# Mutating a minibinder against methylated-DNA--[protein]-cysteine S-methyltransferase

Target sequence: MALSVWGRVFNMETCIRTPIGWLLIDYKDEVVERIRFSDTPLDCVEANTKVINELRAYFAGKLTQFTVKPKLPTNSLHRKVYEVLLHIPYGKTCSYSEVAQLVGSTPRGVARIIARNPIPIIIPCHRVVYKTGNIGGYSGGVWRKRFLLELESTTLNLPTGG

Starting binder sequence: QLEELEEALEEIREEMEKLQRFEGNALEWAREEAGDEEARIDLEMAIKARFDSLFEALEEEYNEVLEEEEEEEEEEEEQ

Here is the predicted structure of the unmutated complex.
């Protein structure tokens, strides 16, 4: 719960332990503003919030579409890039070239914008890879990107008689 | 060129050690997240498979660099 002082809403911070380490989350008025990875344990209390509940479900393989809203930038190109990413379906990928074509930019230009994604996982930058199959870089480390891609692909193939 | 290859091998080994620690964390997370024993086993199996995939990718990279290093050593010995 955020209470306004002088008419301004206070930013809130929470965190969650996940199989890829701890996530530190900034949010305001039910909108996620930032997610940061931590390789080291954080001594924090998980808030009972929509973002925490959805992230927990996501890592458990029980959520394929986030409904919590990420804050999008005002820059029109950056906004277009992140909007394209948001439409990449769970378990699917796009290439950097495809994203670039959709927003009217270059693959290298969109790669820089994607690398600066302030809200990973919810804005699914991990779903952008090279056409060759090379998964490319990731600001949280390539191992986290590969983990997320594997989580999404194997969730569709959970042992249910598949 | 050999020094660069040796550094690459060491970096890959360090990444493998790091992944072992992250796998331990992920398995502990699964034990805390699961609501019953069946769910825990399923979640742990999924996590192990994901980390197995990560280790496999690093092992392939390691072997490629190692093969390059062996070729460079043979060329230098022939000089």
């Amino acid at each position: 719960m955020a209470l306004s002082v002088w008419g301004r809403v206070f930013n809130m911070e929470t965190c969650i332990r996940t199989p890829i380490g701890w996530l530190l989350i900034d949010y305001k008025d039910e909108v996620v503003e930032r997610i940061r990875f931590s390789d080291t344990p954080l001594d924090c209390v998980e808030a009972n919030t929509k973002v925490i509940n959805e992230l927990r479900a996501y890592f458990a393989g029980k959520l394929t579409q986030f409904t919590v809203k990420p804050k999008l930038p005002t820059n029109s190109l950056h906004r277009k890039v992140y909007e394209v990413l948001l439409h990449i379906p769970y378990g699917k990928t796009c290439s950097y070239s495809e994203v670039a074509q959709l927003v009217g930019s270059t693959p290298r230009g969109v790669a820089r914008i994607i690398a600066r994604n302030p809200i990973p996982i919810i804005i699914p930058c991990h779903r952008v890879v090279y056409k060759t199959g090379n998964i490319g870089g990731y600001s949280g480390g390539v191992w986290r990107k590969r983990f997320l891609l594997e989580l999404e692909s194997t969730t569709l193939n959970l042992p249910t008689g598949g | 060129q050999l020094e660069e290859l040796e550094e690459a091998l060491e970096e890959i080994r360090e990444e493998m050690e790091k992944l072992q620690r992250f796998e331990g964390n992920a398995l502990e997370w699964a034990r805390e997240e699961a609501g019953d024993e069946e769910a825990r086993i399923d979640l742990e199996m999924a996590i192990k498979a994901r980390f197995d995939s990560l280790f496999e990718a690093l092992e392939e990279e390691y072997n490629e660099v190692l093969e390059e290093e062996e070729e460079e050593e043979e060329e230098e010995e022939e000089q």

Every structure and outcome here is a computed prediction, not a laboratory measurement.

## Round 1: N25G

The N25G variant's predicted binding parallels that of its parent, the starting design. In the binder's first helix, N25 hydrogen-bonds to target R17 and the backbone of target T18. Glycine gives up the side chain but bonds to R17 through its own backbone, which may compensate. Only improvements are carried forward, so the parent stays.

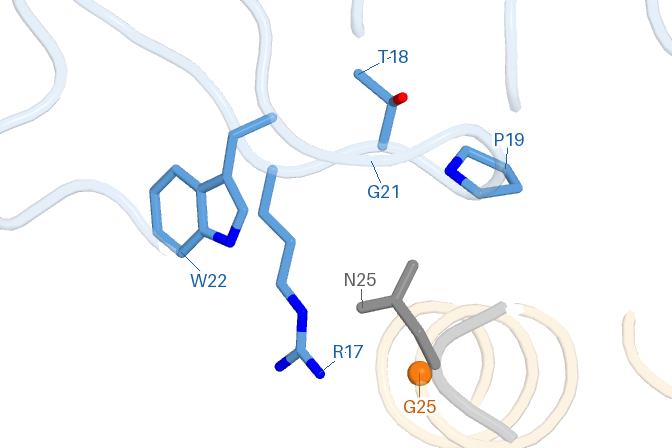
N25G beside target R17, T18 and W22, with the old side chain gray, the new residue orange and target residues blue. Here and below, any dashes link polar atoms that lie close in one sampled model; the text goes by what most predictions agree on, which may be fewer bonds.

## Round 2: E15P

For this binder, E15P is predicted to hinder binding. Neither residue makes steady contact with the target, so contacts do not explain the loss. Proline lacks the backbone NH that helical hydrogen bonding needs, and it probably disturbs helix 1.

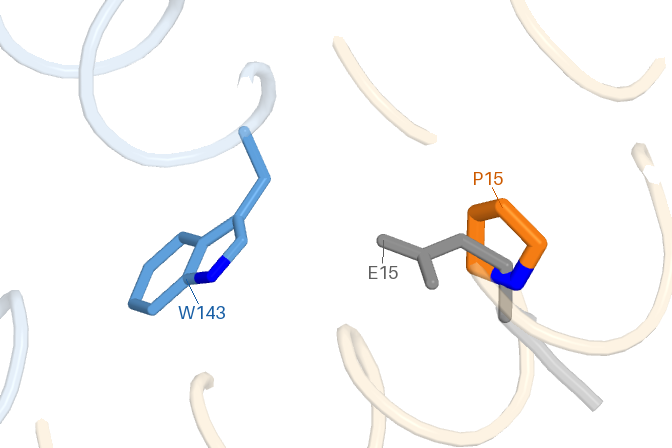
E15P, shown with target W143.

## Round 3: W29Q/A57E

Placed in the parent, W29Q/A57E shifts predicted binding sharply for the worse. Binder W29 lies against target R17, T18, P19, F59 and A60 and hydrogen-bonds to the R17 backbone, while A57 in helix 2 only grazes target R146. The variant cannot be placed reliably on the target. Losing the broad indole ring is the likelier cause, though the mutations are not tested separately.

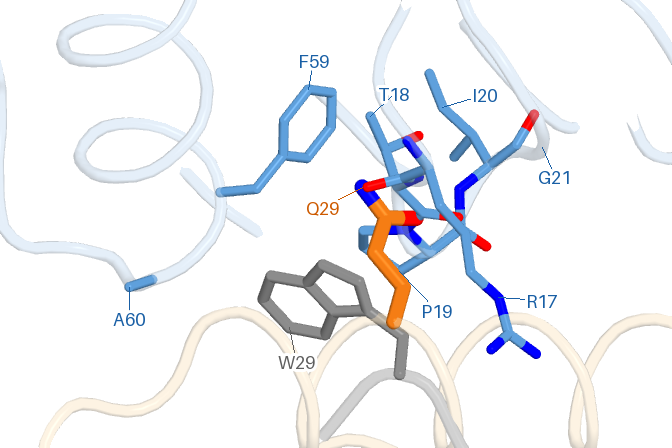
W29Q laid onto the parent's pose, near target R17, P19, F59 and A60.

## Round 4: A26S/E33Y/R50H

For A26S/E33Y/R50H, predicted affinity is far lower than the parent's. Binder A26 rests on target P19, the binder's loop residue E33 forms a salt bridge with target R56, and R50 in helix 2 lies along target F147, E150 and L151. No dependable binding mode remains. Added polarity beside P19, a lost charge pair or histidine's shorter reach could each contribute.

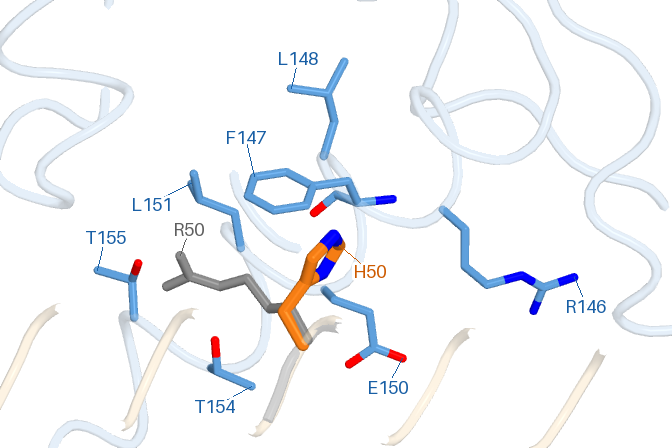
R50H laid onto the parent's pose, near target F147, E150 and L151.

## Round 5: K18F/R50W

Against the parent, K18F/R50W likely loses heavily on modelled binding. Binder K18, in helix 1, only brushes target D39, whereas binder R50 fits against the target helix bearing F147 and L151. The variant's placement is uncertain. A rigid tryptophan may not fit where flexible arginine does, but K18F could share the blame.

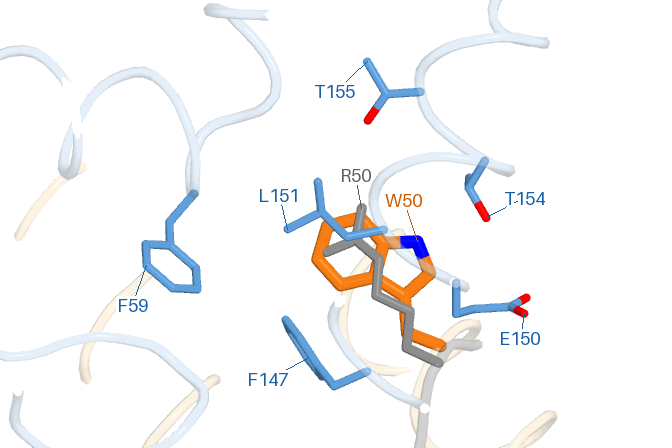
R50W beside target F147, E150, L151 and T154.

## Round 6: N25T/E28Q/W29Y

Taken as a set, N25T/E28Q/W29Y appears to strongly disfavor predicted binding. All three original helix 1 residues engage target R17: N25 by a hydrogen bond, E28 by a salt bridge, and W29 by packing and a bond to its backbone. No convincing complex emerges, perhaps because several holds on the same target residue change at once.

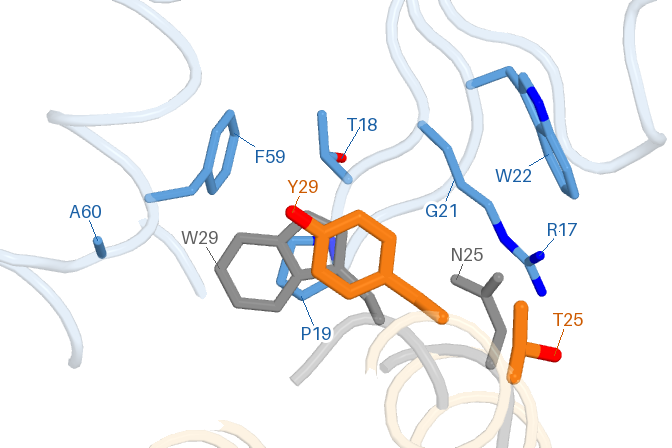
W29Y and N25T near target R17, T18, P19 and F59.

## Round 7: R50I

The R50I variant outperforms the parent in predicted binding. Isoleucine keeps arginine's contacts with target F147, E150 and L151. Farther along helix 2, binder L54 gains packing against target F147, and binder A57 against target R146. A compact hydrocarbon side chain probably suits this largely nonpolar patch better than a long, charged one, and may let the helices sit closer. R50I joins the parent.

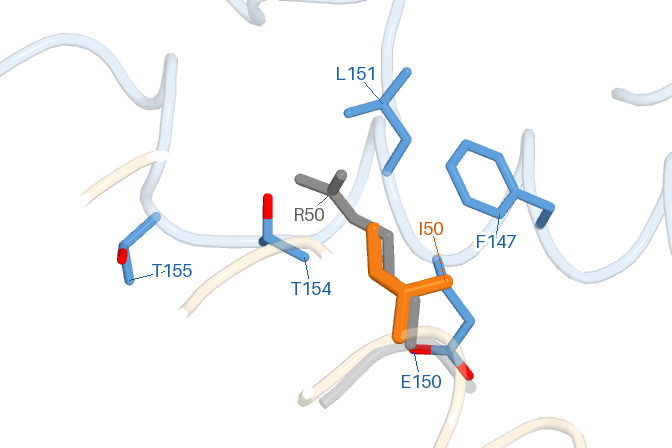
R50I beside target F147, E150 and L151.

## Round 8: L19Y/F22Y/E61M

L19Y/F22Y/E61M is expected to hinder binding severely. In helix 1, L19 and F22 both lean on target W143, and F22 also meets target D39. Binder E61, in helix 2, has no steady partner in this parent. The variant finds no reliable position. Two tyrosines may bring too much bulk and polarity around W143, although no single mutation is isolated.

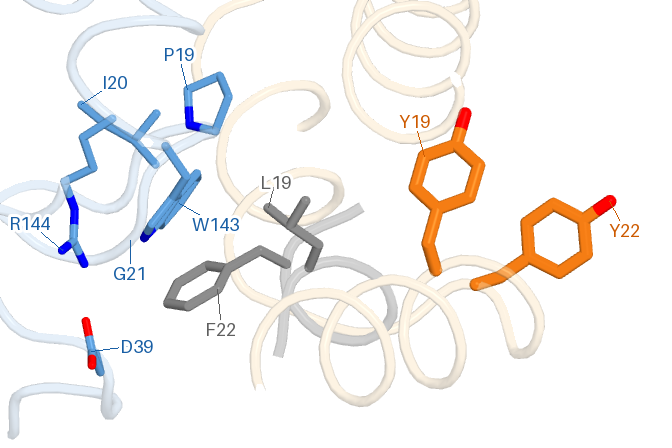
F22Y and L19Y laid onto the parent's pose, near target I20, D39 and W143.

## Round 9: I47R

Introduced into the parent, I47R causes a large unfavorable shift in computed binding. In helix 2, I47 touches the nonpolar ring of target P19, and with arginine there the complex becomes poorly defined. This single mutation suggests that the site has little room for a long, charged side chain.

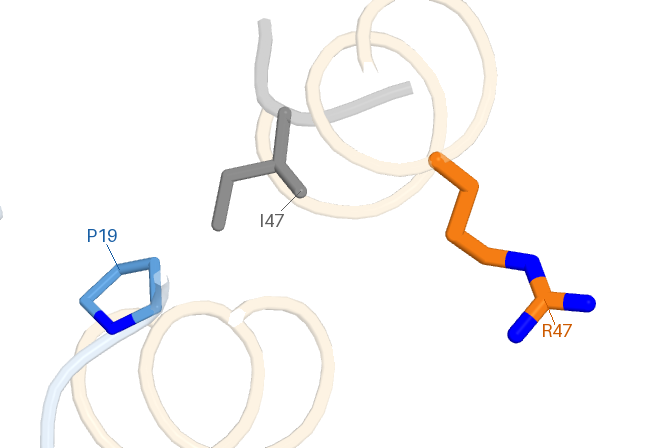
I47R laid onto the parent's pose, beside target P19.

## Round 10: E28D

The E28D variant's predicted affinity is similar to the parent's. Binder E28 lies against target R17 and forms a salt bridge with it, while the shorter aspartate hardly reaches it. That bridge seems dispensable, possibly because binder E32 also pairs with R17. The parent keeps E28.

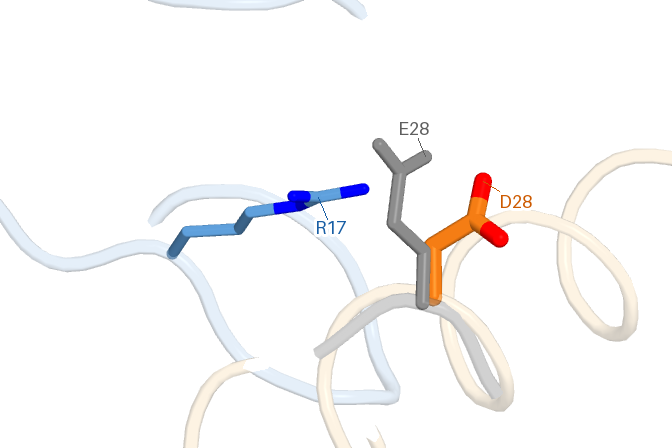
E28D beside target R17.

## Round 11: A46S/A57P

Against the parent, A46S/A57P is predicted to lose by a wide margin. Binder position 46 has no steady contact as alanine or serine. Proline at 57 loses the packing against target R146. Also gone are binder S53's hydrogen bond to target E150, binder K18's salt bridge to target D39 and binder W29's contact with target A60. Proline distorting helix 2 is a plausible cause, though the serine may contribute.

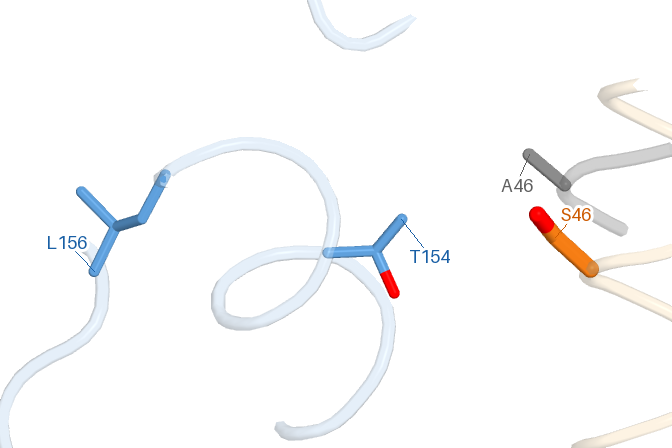
A46S, shown with target T154 and L156.

## Round 12: E15I/A26V

As a pair, E15I/A26V appears to greatly disfavor modelled binding. Binder E15 has no steady partner in the parent, but binder A26 sits directly against target P19. The variant has no trustworthy placement. Branched valine may crowd that close approach, and both new residues favor helices less than those they replace.

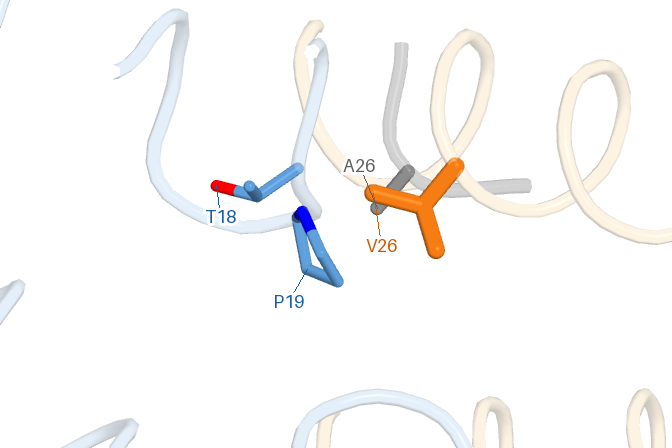
A26V beside target T18 and P19.

## Round 13: W29F/A46F

In predicted binding, the W29F/A46F variant outperforms the parent. Binder F29 still covers target R17, T18, P19 and F59, though it gives up tryptophan's hydrogen bond and A60 contact. Binder F46 reaches target A60, G61, L151, T154 and L158, where alanine has no steady contact.

Elsewhere, binder E15 gains packing against target V142 and R146 and a salt bridge with R146. Binder L19 and F51 leave target W143, and binder A57 leaves R146. The new surface covered by F46 plausibly drives the gain, but neither mutation is tested alone. Both are carried forward.

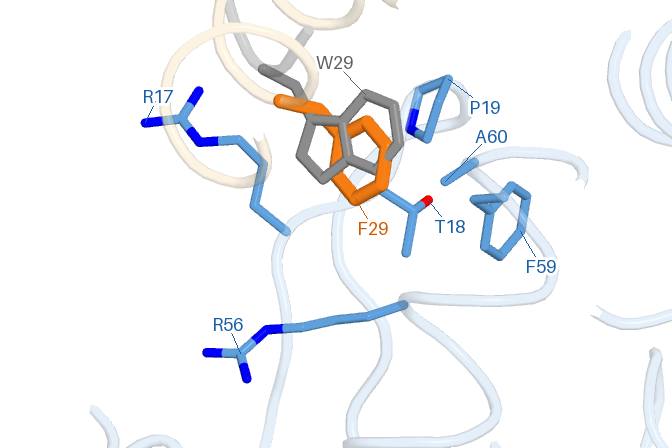
W29F near target R17, T18, P19 and F59.

## Round 14: F29Y/E61G

For this binder, F29Y/E61G is predicted to hinder binding. Tyrosine keeps target R17, T18 and P19 but loses F59. Glycine removes the salt bridge that binder E61 now makes with target R146. Binder E15 also loses its packing, and binder K18 its bridge to target D39. The hydroxyl may suit the nonpolar patch poorly, while glycine removes a charge and may loosen helix 2.

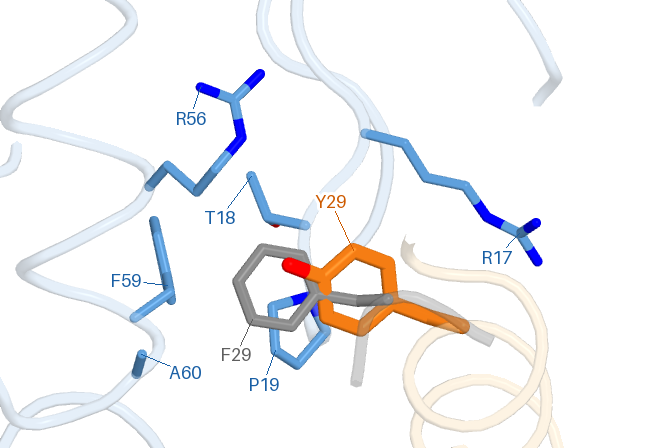
F29Y near target R17, P19 and F59.

## Round 15: N25G/E61H

Placed in the parent, N25G/E61H shifts expected binding far in the unfavorable direction. Binder N25 hydrogen-bonds to target R17 and T18 and now touches target W22, while binder E61 pairs with target R146. No reliable complex is predicted. The neutral result for N25G in round 1 points toward E61H, but the parent has changed and N25 may matter more now.

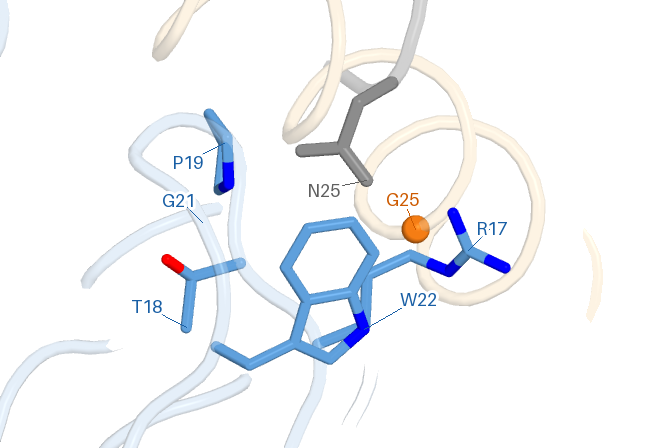
N25G laid onto the parent's pose, near target R17, T18 and W22.

## Round 16: E61D

The E61D variant's computed affinity is much lower than the parent's. Aspartate keeps the charge but is one methylene shorter, and the salt bridge to target R146 disappears. Binder E15 also loses target V142 and R146, although binder L19 regains target W143. Reach seems to matter as well as charge. The bridge is probably not the whole explanation, since the variant in round 14 loses it at less cost.

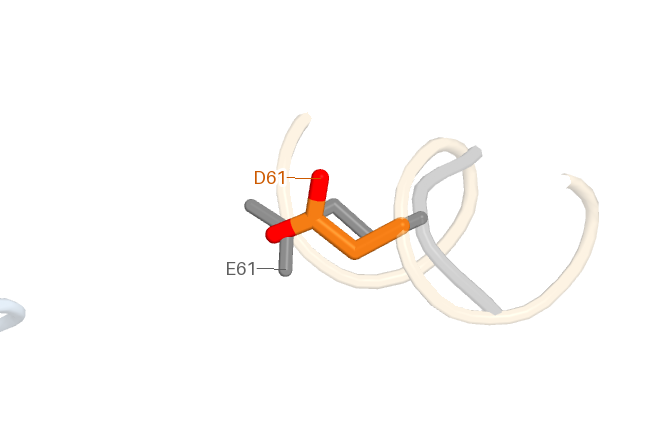
E61D with the parent laid onto the new pose, and no target residue close enough to draw.

## Round 17: K18M/E33D/A57K

Against the parent, K18M/E33D/A57K likely wins on predicted binding. Binder M18 drops lysine's salt bridge to target D39 but stays against target W143. Binder D33 loses contact with target R56. Binder K57 adds a salt bridge to target E150, and binder N25 gains packing against target R17.

The new charge pair and a nonpolar neighbor for W143 may outweigh the lost bridges, though individual contributions are unknown. All three mutations enter the parent.

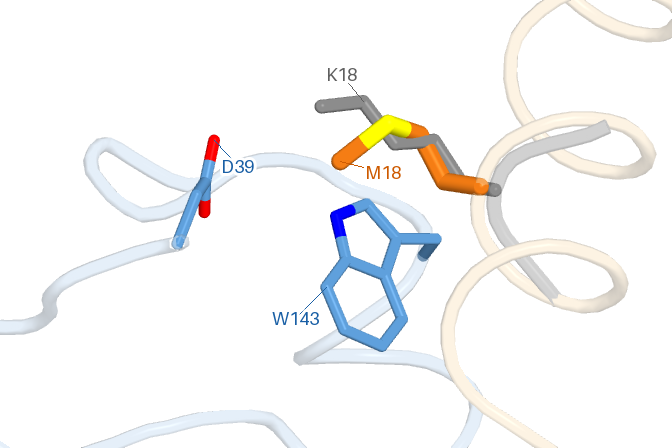
K18M beside target D39 and W143.

## Round 18: N25G/F29W/E61Q

Taken together, N25G/F29W/E61Q appears to strongly disfavor predicted binding. The binder shifts, and none of the new residues holds a steady contact. Binder positions 25 and 29 let go of the target region around R17, binder E32 stops packing against R17, and neutral Q61 cannot form the salt bridge to target R146. Tryptophan is accommodated in earlier parents, so the cause may lie in its new surroundings or in the other mutations. The parent stays.

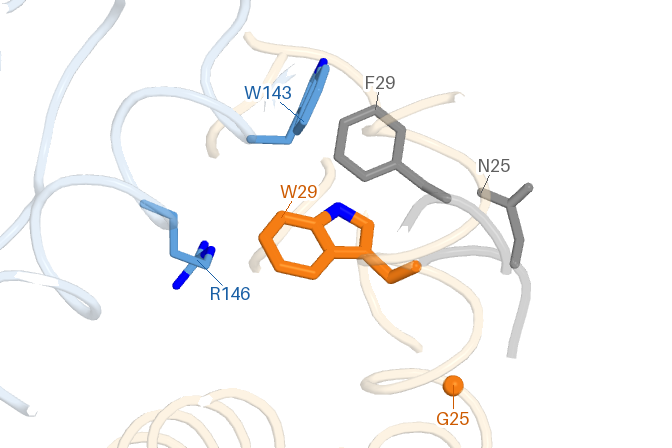
F29W and N25G with the parent laid onto the new pose, shown with target W143 and R146.

## What this target wants from a binder

The best design comes from round 17 and carries K18M/W29F/E33D/A46F/R50I/A57K. Its predicted binding is far better than the starting design's, and its interface is modelled with confidence.

Final binder sequence: QLEELEEALEEIREEMEMLQRFEGNALEFAREDAGDEEARIDLEMFIKAIFDSLFEKLEEEYNEVLEEEEEEEEEEEEQ

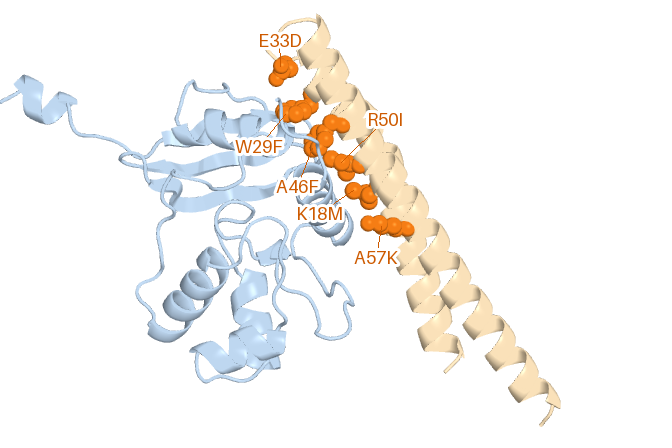
The final complex, with the target pale blue, the binder pale orange and side chains that differ from the start as orange spheres.

The predictions favor a nonpolar center. On binder helix 2, this means a compact aliphatic residue at 50 against target F147 and L151, supported by binder F51 and L54, and an aromatic ring at 46 reaching target A60, L151 and L158. Near target P19, they favor phenylalanine at binder position 29, a small alanine at 26 and isoleucine over arginine at 47. Binder M18 and F22 cover target W143. Several of these preferences rest on combined mutations, with the clearest evidence at 47 and 50.

Around that center, the predictions favor charged side chains long enough to reach their partners: binder E15 and E61 for target R146, and binder K57 for target E150. Binder N25, E28 and E32 surround target R17. These polar contacts are unequal, since shortening E28 changes little while shortening E61 is very costly.

The predictions argue against proline within the binder's helices, arginine at 47 and replacing E61. With less certainty, they also disfavor tyrosine or glutamine at 29, histidine or tryptophan at 50, larger residues at 26, and tyrosines at 19 and 22.